Mutating a nanobody against a Nonomuraea carrier domain-containing protein

The target is a carrier domain-containing protein from Nonomuraea, possibly just one domain of it: MDELHEIVTSLIEKTLGMAAGELGPDTELNSAGLTSLRMVELLTELEERLSIEFPDEMIEPGTFRSARSLTDSVRRLVL

The starting nanobody, numbered sequentially along its chain, is: QVQLQESGGGLVQAGGSLRLSCAGSGRLFDAAELAWFRQAPGKEREFVSSIFSPGDLTVYRDSVKGRFTIARDNAANAVYLQMNSLKPEDTAVYYCAAKYRGESSGYWGQGTQVTVSS

Every structure and every effect on binding described here is a computational prediction, not a measurement.

1. Would A32G tighten or loosen the grip on the target? Tighten it, by prediction. The binder's A32, in CDR1, rests against target S51, and glycine only grazes that residue. Meanwhile R101, in the binder's CDR3, gains a hydrogen bond to the backbone of target E47 and a contact with target E53. Removing the methyl group may give that arginine room to settle. This variant becomes the template, the design on which further mutations are made.

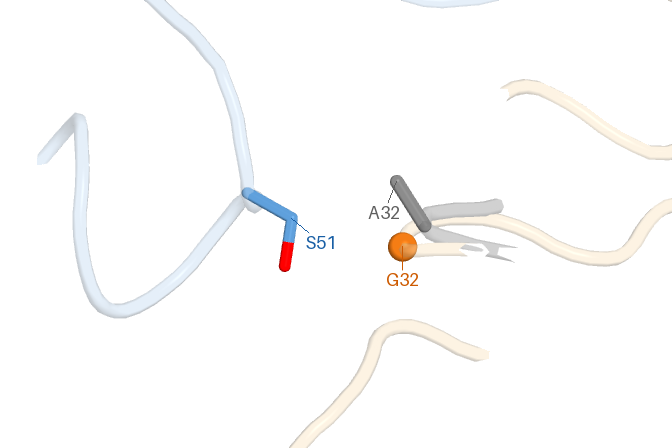
A32G beside target S51, with the old side chain in gray, the new one in orange and target residues in blue. Each close-up shows one of several predicted models, with close polar atoms joined by dashes; the text follows the consensus of the predictions, so the two can differ.

2. Can I order S53R without worrying about losing binding? Yes, predicted binding holds about steady. The backbone of S53, in the binder's CDR2, hydrogen-bonds to target S51. Arginine gives up that bond and only brushes target E48, R49 and S51, while the binder's K65 loses its packing against target E3. Apparently these contacts can go at little cost. The template stays as it is.

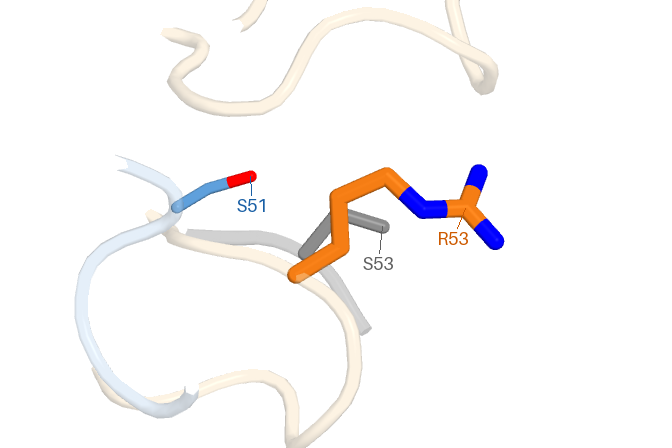
S53R near target S51.

3. Does E33V+A35L+V59Y+K99Y strengthen or weaken the complex with the target? It is predicted to weaken it greatly, leaving no reliable placement for the binder. In the template, the binder's E33 and K99 hydrogen-bond to the backbone of target L79 and L77, respectively, and both lie against L79. Valine cannot make a side-chain hydrogen bond, and tyrosine lacks lysine's charge and flexibility. The binder's A35 and V59, which touch the target only lightly, also grow larger. Any of these could contribute, and none is kept.

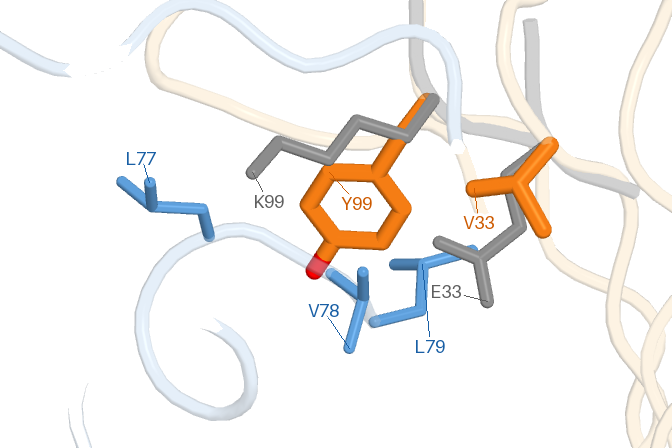
K99Y and E33V, laid onto the template's pose, with target L77, V78 and L79.

4. Is F29E+E33N+S53N expected to increase the binder's affinity for the target? No, a decrease is expected. Binder position 29 makes no lasting contact either way, and N53 keeps the backbone hydrogen bond to target S51. The binder's N33 still bonds to target L79 but no longer leans on V78, while its A35 moves up against L79. Asparagine may be too short to do all that glutamate does, though this round cannot single it out. We keep the template.

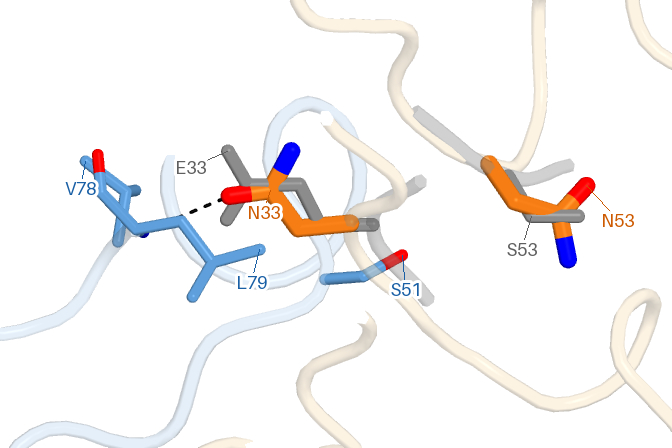
E33N and S53N with target S51, V78 and L79.

5. Does L57Y+R101F+G102N+G106N render the binder less effective? Yes, far less effective in the prediction. Some contacts are gained: the binder's Y57 reaches target R49 as well as I7, and its N106 meets target L79. But F101, although it lies against target S51 and I52, loses the arginine's hydrogen bonds to the E47 and I52 backbone and its contact with E53. The binder's K99 also lets go of the target L77 backbone. The added contacts seem a poor trade for those polar bonds, and the variant is dropped.

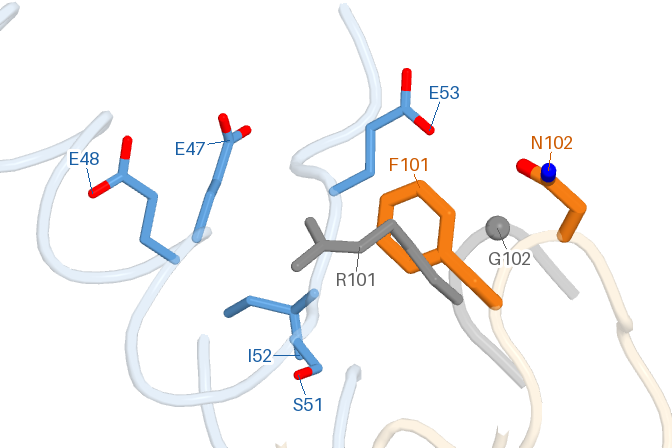
R101F and G102N with target E47, E48, S51, I52 and E53.

6. What happens to binding in the S53P variant? It is predicted to go down. Proline at binder position 53 loses the backbone hydrogen bond to target S51 and makes no lasting contact in its place. Yet arginine lost the same bond harmlessly in round 2, so that cannot be the whole explanation. More likely, a rigid proline right before the binder's P54 strains CDR2. The template is unchanged.

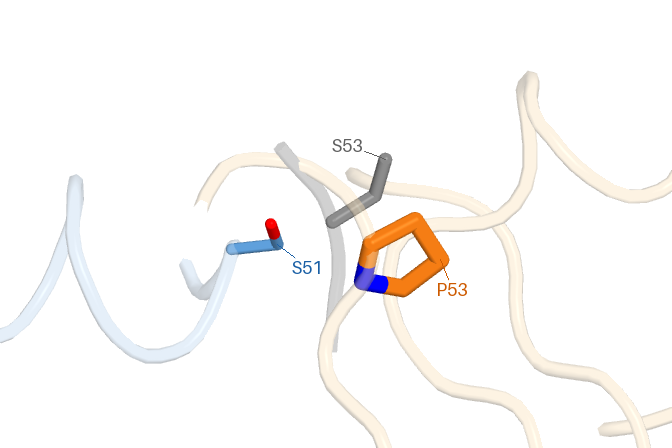
S53P near target S51.

7. Would E33D+F52Q+P54L+A97T tighten or loosen the grip? The prediction is a much looser grip, with no dependable arrangement of the complex. In the template, the binder's F52 sits against target L50 and V78, and its A97 against L79. Glutamine and threonine bring polar groups to these greasy surfaces. Aspartate shortens the binder's reach from position 33 toward L79, and leucine removes a proline that may shape CDR2. The blame cannot be divided, and all are discarded.

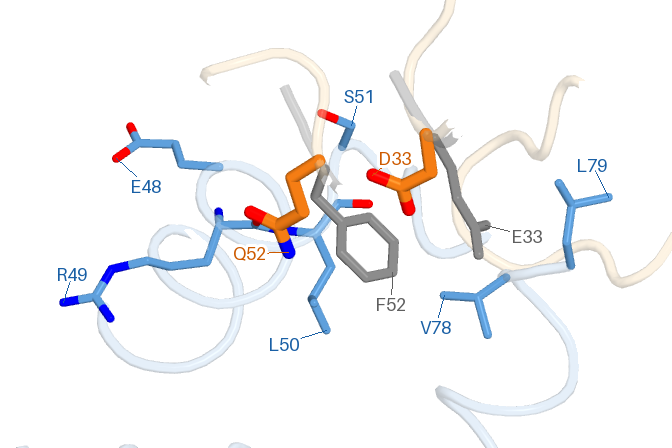
E33D and F52Q, laid onto the template's pose, with target E48, R49, L50, S51, V78 and L79.

8. Can I order S104E without fear of losing binding? Yes, binding should stay about the same, according to the prediction. Neither serine nor glutamate at this position in the binder's CDR3 keeps in touch with the target, so the new charge probably faces solvent. The template stays.

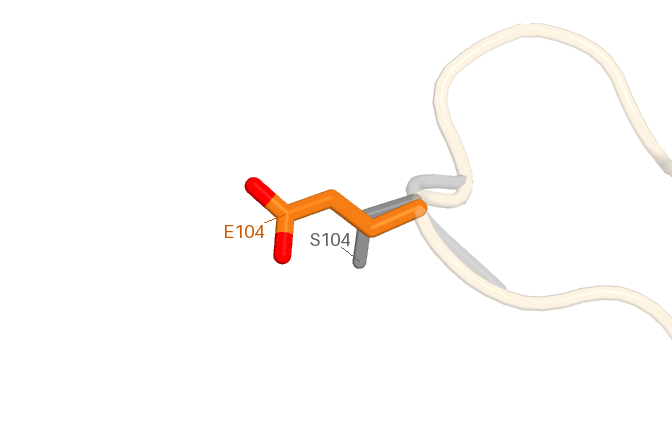
S104E, with no target residue near enough to be shown.

9. Does G32R strengthen or weaken the complex? It weakens the modelled complex. The new arginine presses against target S51, but the binder's R101 loses its contacts with target S51 and E53 and its hydrogen bond to the E47 backbone. Fresh contacts from binder L57 and Y60 do not compensate, and binder D62 comes close to the like-charged target E6. Together with round 1, this suggests that a side chain at position 32 competes with R101 for space. Glycine stays.

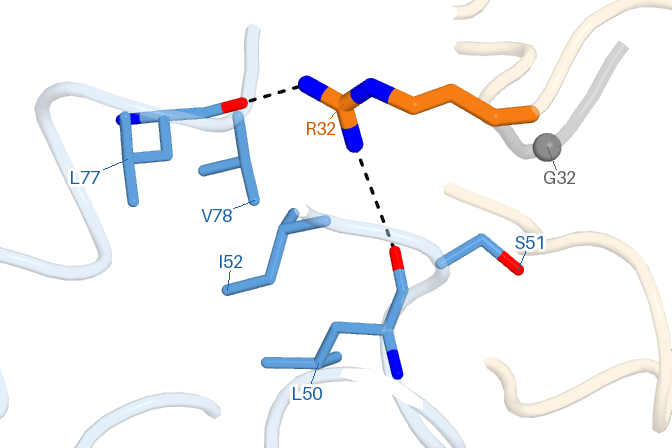
G32R with target L50, S51, I52, L77 and V78.

10. Is F52M+K99L+R101G+G102H expected to increase affinity? No, a large decrease is expected, and the binder finds no convincing position on the target. Leucine cannot replace the hydrogen bond from binder K99 to the target L77 backbone. Glycine removes the R101 side chain that spans target E47 to E53, and methionine takes away the flat ring against target L50 and V78. Position 102 was only at the fringe. Several likely anchors go at once, and nothing is carried forward.

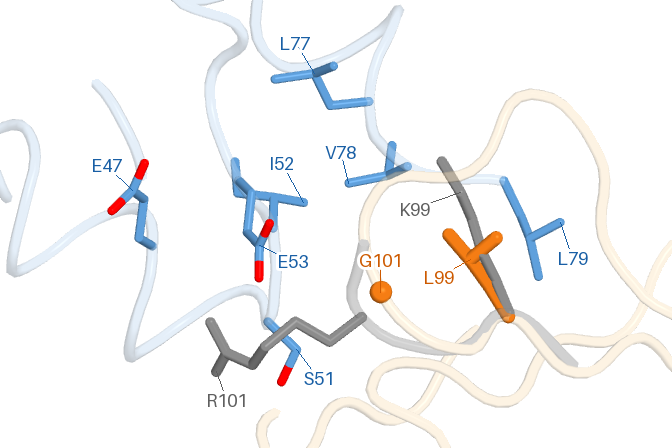
R101G and K99L, laid onto the template's pose, with target E47, S51, I52, E53, L77, V78 and L79.

11. Does F52L+R101H+G106T make the binder less effective? Yes, it is predicted to be far less effective, with no trustworthy binding geometry. Leucine keeps binder position 52 hydrophobic but offers target L50 and V78 less surface. Histidine is shorter than arginine and mostly uncharged, so it probably cannot reproduce the bonds to the target E47 and I52 backbone. Threonine adds bulk near target L79. Their separate effects are unknown, and the template stands.

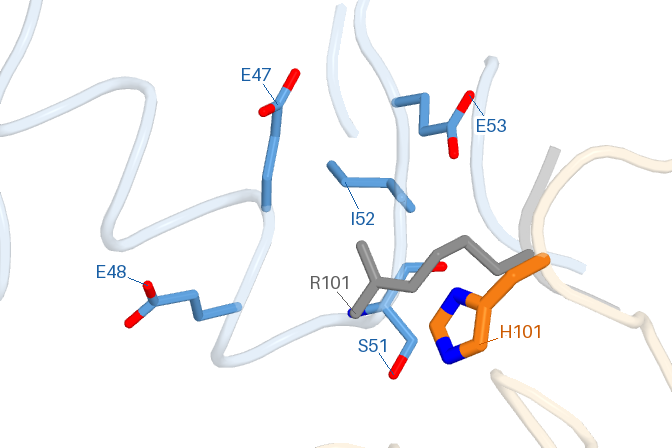
R101H, laid onto the template's pose, with target E47, E48, S51, I52 and E53.

12. What happens to binding with E33L+F52T+P54E+T58L? It is predicted to fall sharply, and how the partners would meet is left uncertain. Leucine at binder position 33 cannot hydrogen-bond to target L79 through its side chain, and threonine at 52 is probably too small to cover target L50 and V78. P54E also puts a negative charge near target E48, while T58 had only skimmed target E3. This set is rejected.

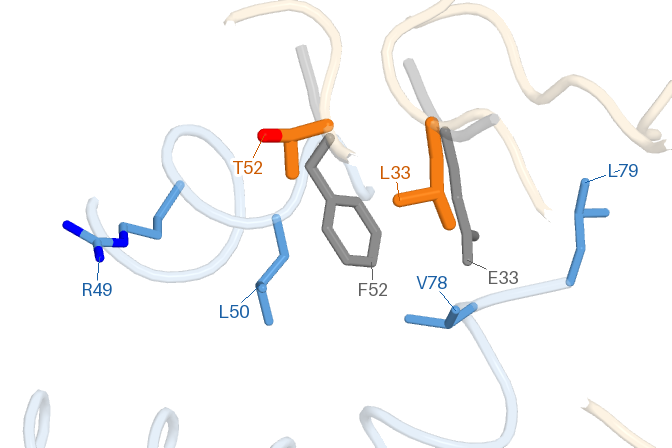
E33L and F52T with target R49, L50, V78 and L79.

13. Would E33M tighten or loosen the grip? Loosen it greatly, the prediction says, to the point that no credible complex emerges. Here binder position 33 changes alone. Methionine is about as long as glutamate and might seem a good match for target V78 and L79, but it has no polar tip to bond with the L79 backbone. We can infer that this position needs hydrogen bonding as well as reach. The template is retained.

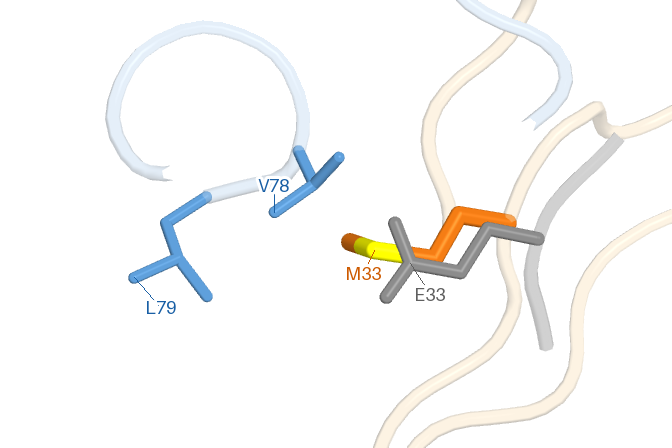
E33M with target V78 and L79.

14. Can I order E33Q+S53R+V59M+S104E without worrying about losing binding? Yes, binding is predicted to improve. The binder's Q33 keeps contact with target V78 and hydrogen-bonds to the backbone of both L77 and L79, plausibly because an amide can donate hydrogen bonds where a carboxylate cannot. Its M59 lies firmly against target E3, L4 and I7, which valine only grazed, and its A35 closes in on L79. The gain comes even though binder R101 loses its bond to target E47 and binder K65 its packing against target E3. Since S53R and S104E each made little difference alone, Q33 and M59 are the likelier contributors, though neither is tested by itself. This variant becomes the template.

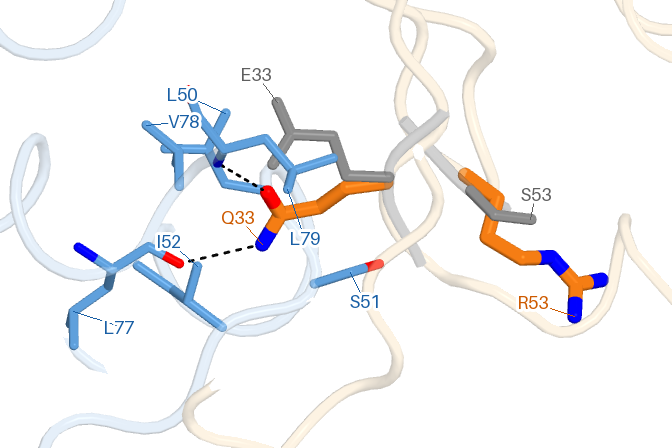
E33Q and S53R with target L50, S51, I52, L77, V78 and L79.

15. Does F29S+A31F+G55D strengthen or weaken the complex? Strengthens it, in the computed result. None of these CDR1 and CDR2 positions holds a lasting contact with the target, before or after, so direct contacts do not explain the gain. Elsewhere, binder R101 forms a salt bridge with target E53, and binder K65 rests against target E3 again. The mutations may subtly reposition the loops. They all pass into the template.

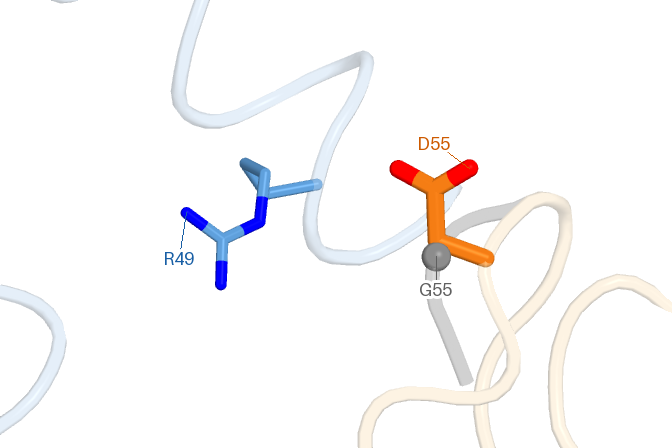
G55D with target R49.

16. Is Q33F+A98Y+R101Q+G102Y expected to increase affinity? No, a steep decrease is expected, with no well-defined complex. Phenylalanine cannot make the bonds from binder Q33 to the target L77 and L79 backbone. In this template, binder R101 forms salt bridges with target E48 and E53, which neutral glutamine cannot sustain. The tyrosines also add bulk where small residues just reached target L79 and E53. We cannot separate these effects, and the template remains.

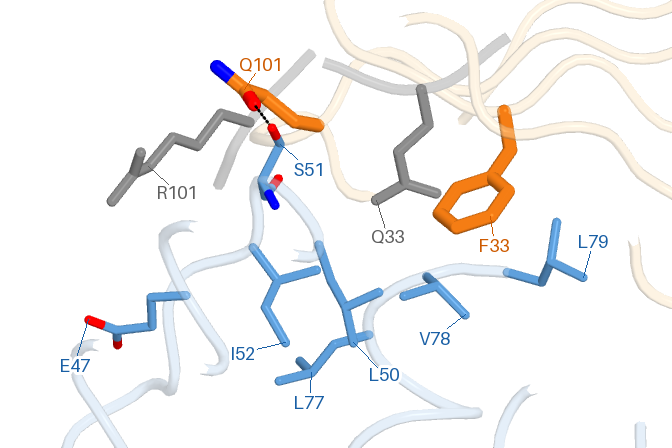
R101Q and Q33F with target E47, L50, S51, I52, L77, V78 and L79.

17. Does F52L+P54F+L57F render the binder less effective? Yes, much less so by prediction. Leucine at binder position 52 still meets target L50 but no longer reaches V78. The binder's F57 keeps the contact with target I7, yet its M59 loses I7 and its R101 loses the salt bridge to target E53. A new backbone hydrogen bond from binder F54 to target S51, and a contact from binder F47 to target M1, do not make up the difference. CDR2 may simply fit less well with its rings redistributed. The variant is set aside.

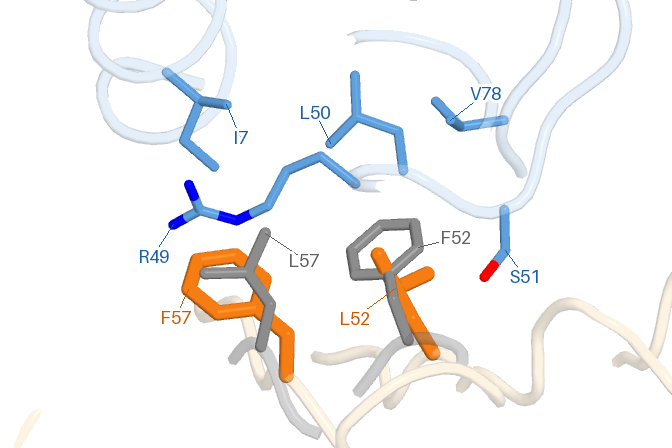
F52L and L57F with target I7, R49, L50, S51 and V78.

18. What happens to binding in the A35V+F52P+L57G+K99H variant? Predicted binding drops a long way, and the binder has no secure position. Proline and glycine strip the binder's CDR2 of the side chains that cover target L50, V78 and I7. Valine may crowd target L79, and histidine may not reach the target L77 backbone as lysine does. No single cause can be picked out, and none of the mutations is kept.

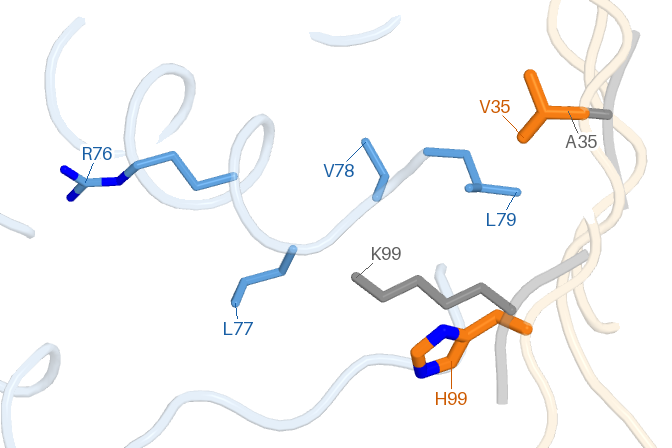
K99H and A35V, laid onto the template's pose, with target R76, L77, V78 and L79.

19. Would A97W tighten or loosen the grip? It is predicted to loosen it a great deal. Tryptophan touches target L79, as alanine did, but L79 now meets the binder's F47 and S50 instead of its A35 and F37. The binder's Q33 also loses its hydrogen bond to the target L77 backbone. The large ring seems to fill the pocket and push L79 out of its seat. Alanine stays.

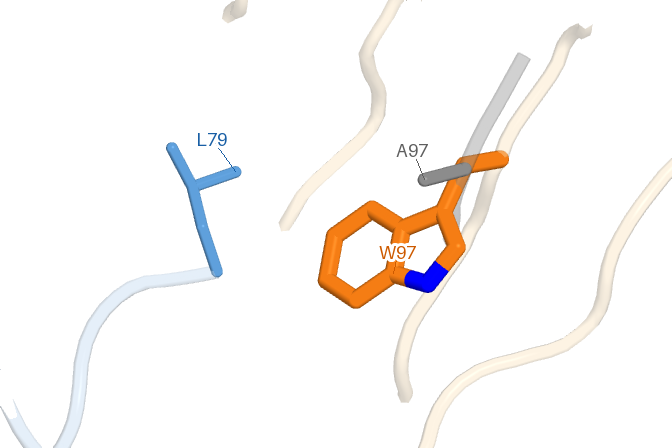
A97W with target L79.

The best design is the template from round 15, which carries F29S+A31F+A32G+E33Q+S53R+G55D+V59M+S104E. It is predicted to bind far better than the starting nanobody, with a confidently modelled interface.

Its sequence is: QVQLQESGGGLVQAGGSLRLSCAGSGRLSDFGQLAWFRQAPGKEREFVSSIFRPDDLTMYRDSVKGRFTIARDNAANAVYLQMNSLKPEDTAVYYCAAKYRGEESGYWGQGTQVTVSS

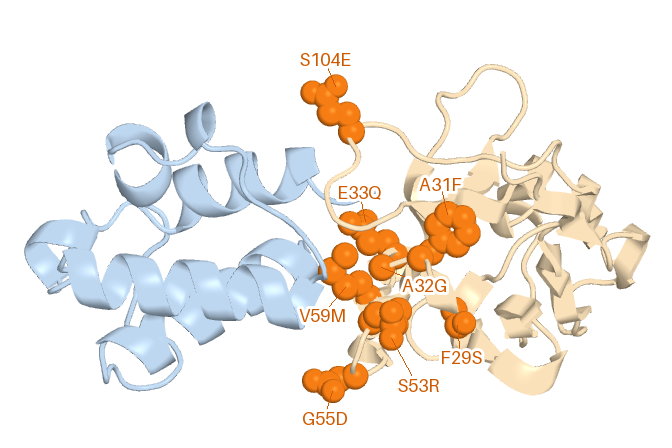
The final complex, with the target in pale blue, the binder in pale orange and the side chains that differ from the start as orange spheres.

What, then, does this target want from a binder? The predictions favor a pocket for target L79, lined by the binder's small A35 and A97 together with F37 and K99. Beside it, they favor polar side chains long enough to reach the backbone of target L77 and L79, namely glutamine at binder position 33 and lysine at 99.

They also favor hydrophobic cover, with binder F52 over target L50 and V78, and binder L57 and M59 along the target helix bearing L4 and I7. The binder's Y60 backbone and K65 hold target E3 on that same helix. At the target stretch from E48 to E53, the preference is for arginine at binder position 101 to pair with the glutamates, and glycine at 32, apparently to leave it room. The case for F52, K99 and R101 rests on their contacts and on variants with several mutations, so it is less direct than the case for positions 32, 33 and 97.

The predictions argue against a greasy side chain at binder position 33, bulk at 32 or 97, and proline at 53. They are tolerant of arginine at 53 and glutamate at 104, where the binder has little or no contact with the target.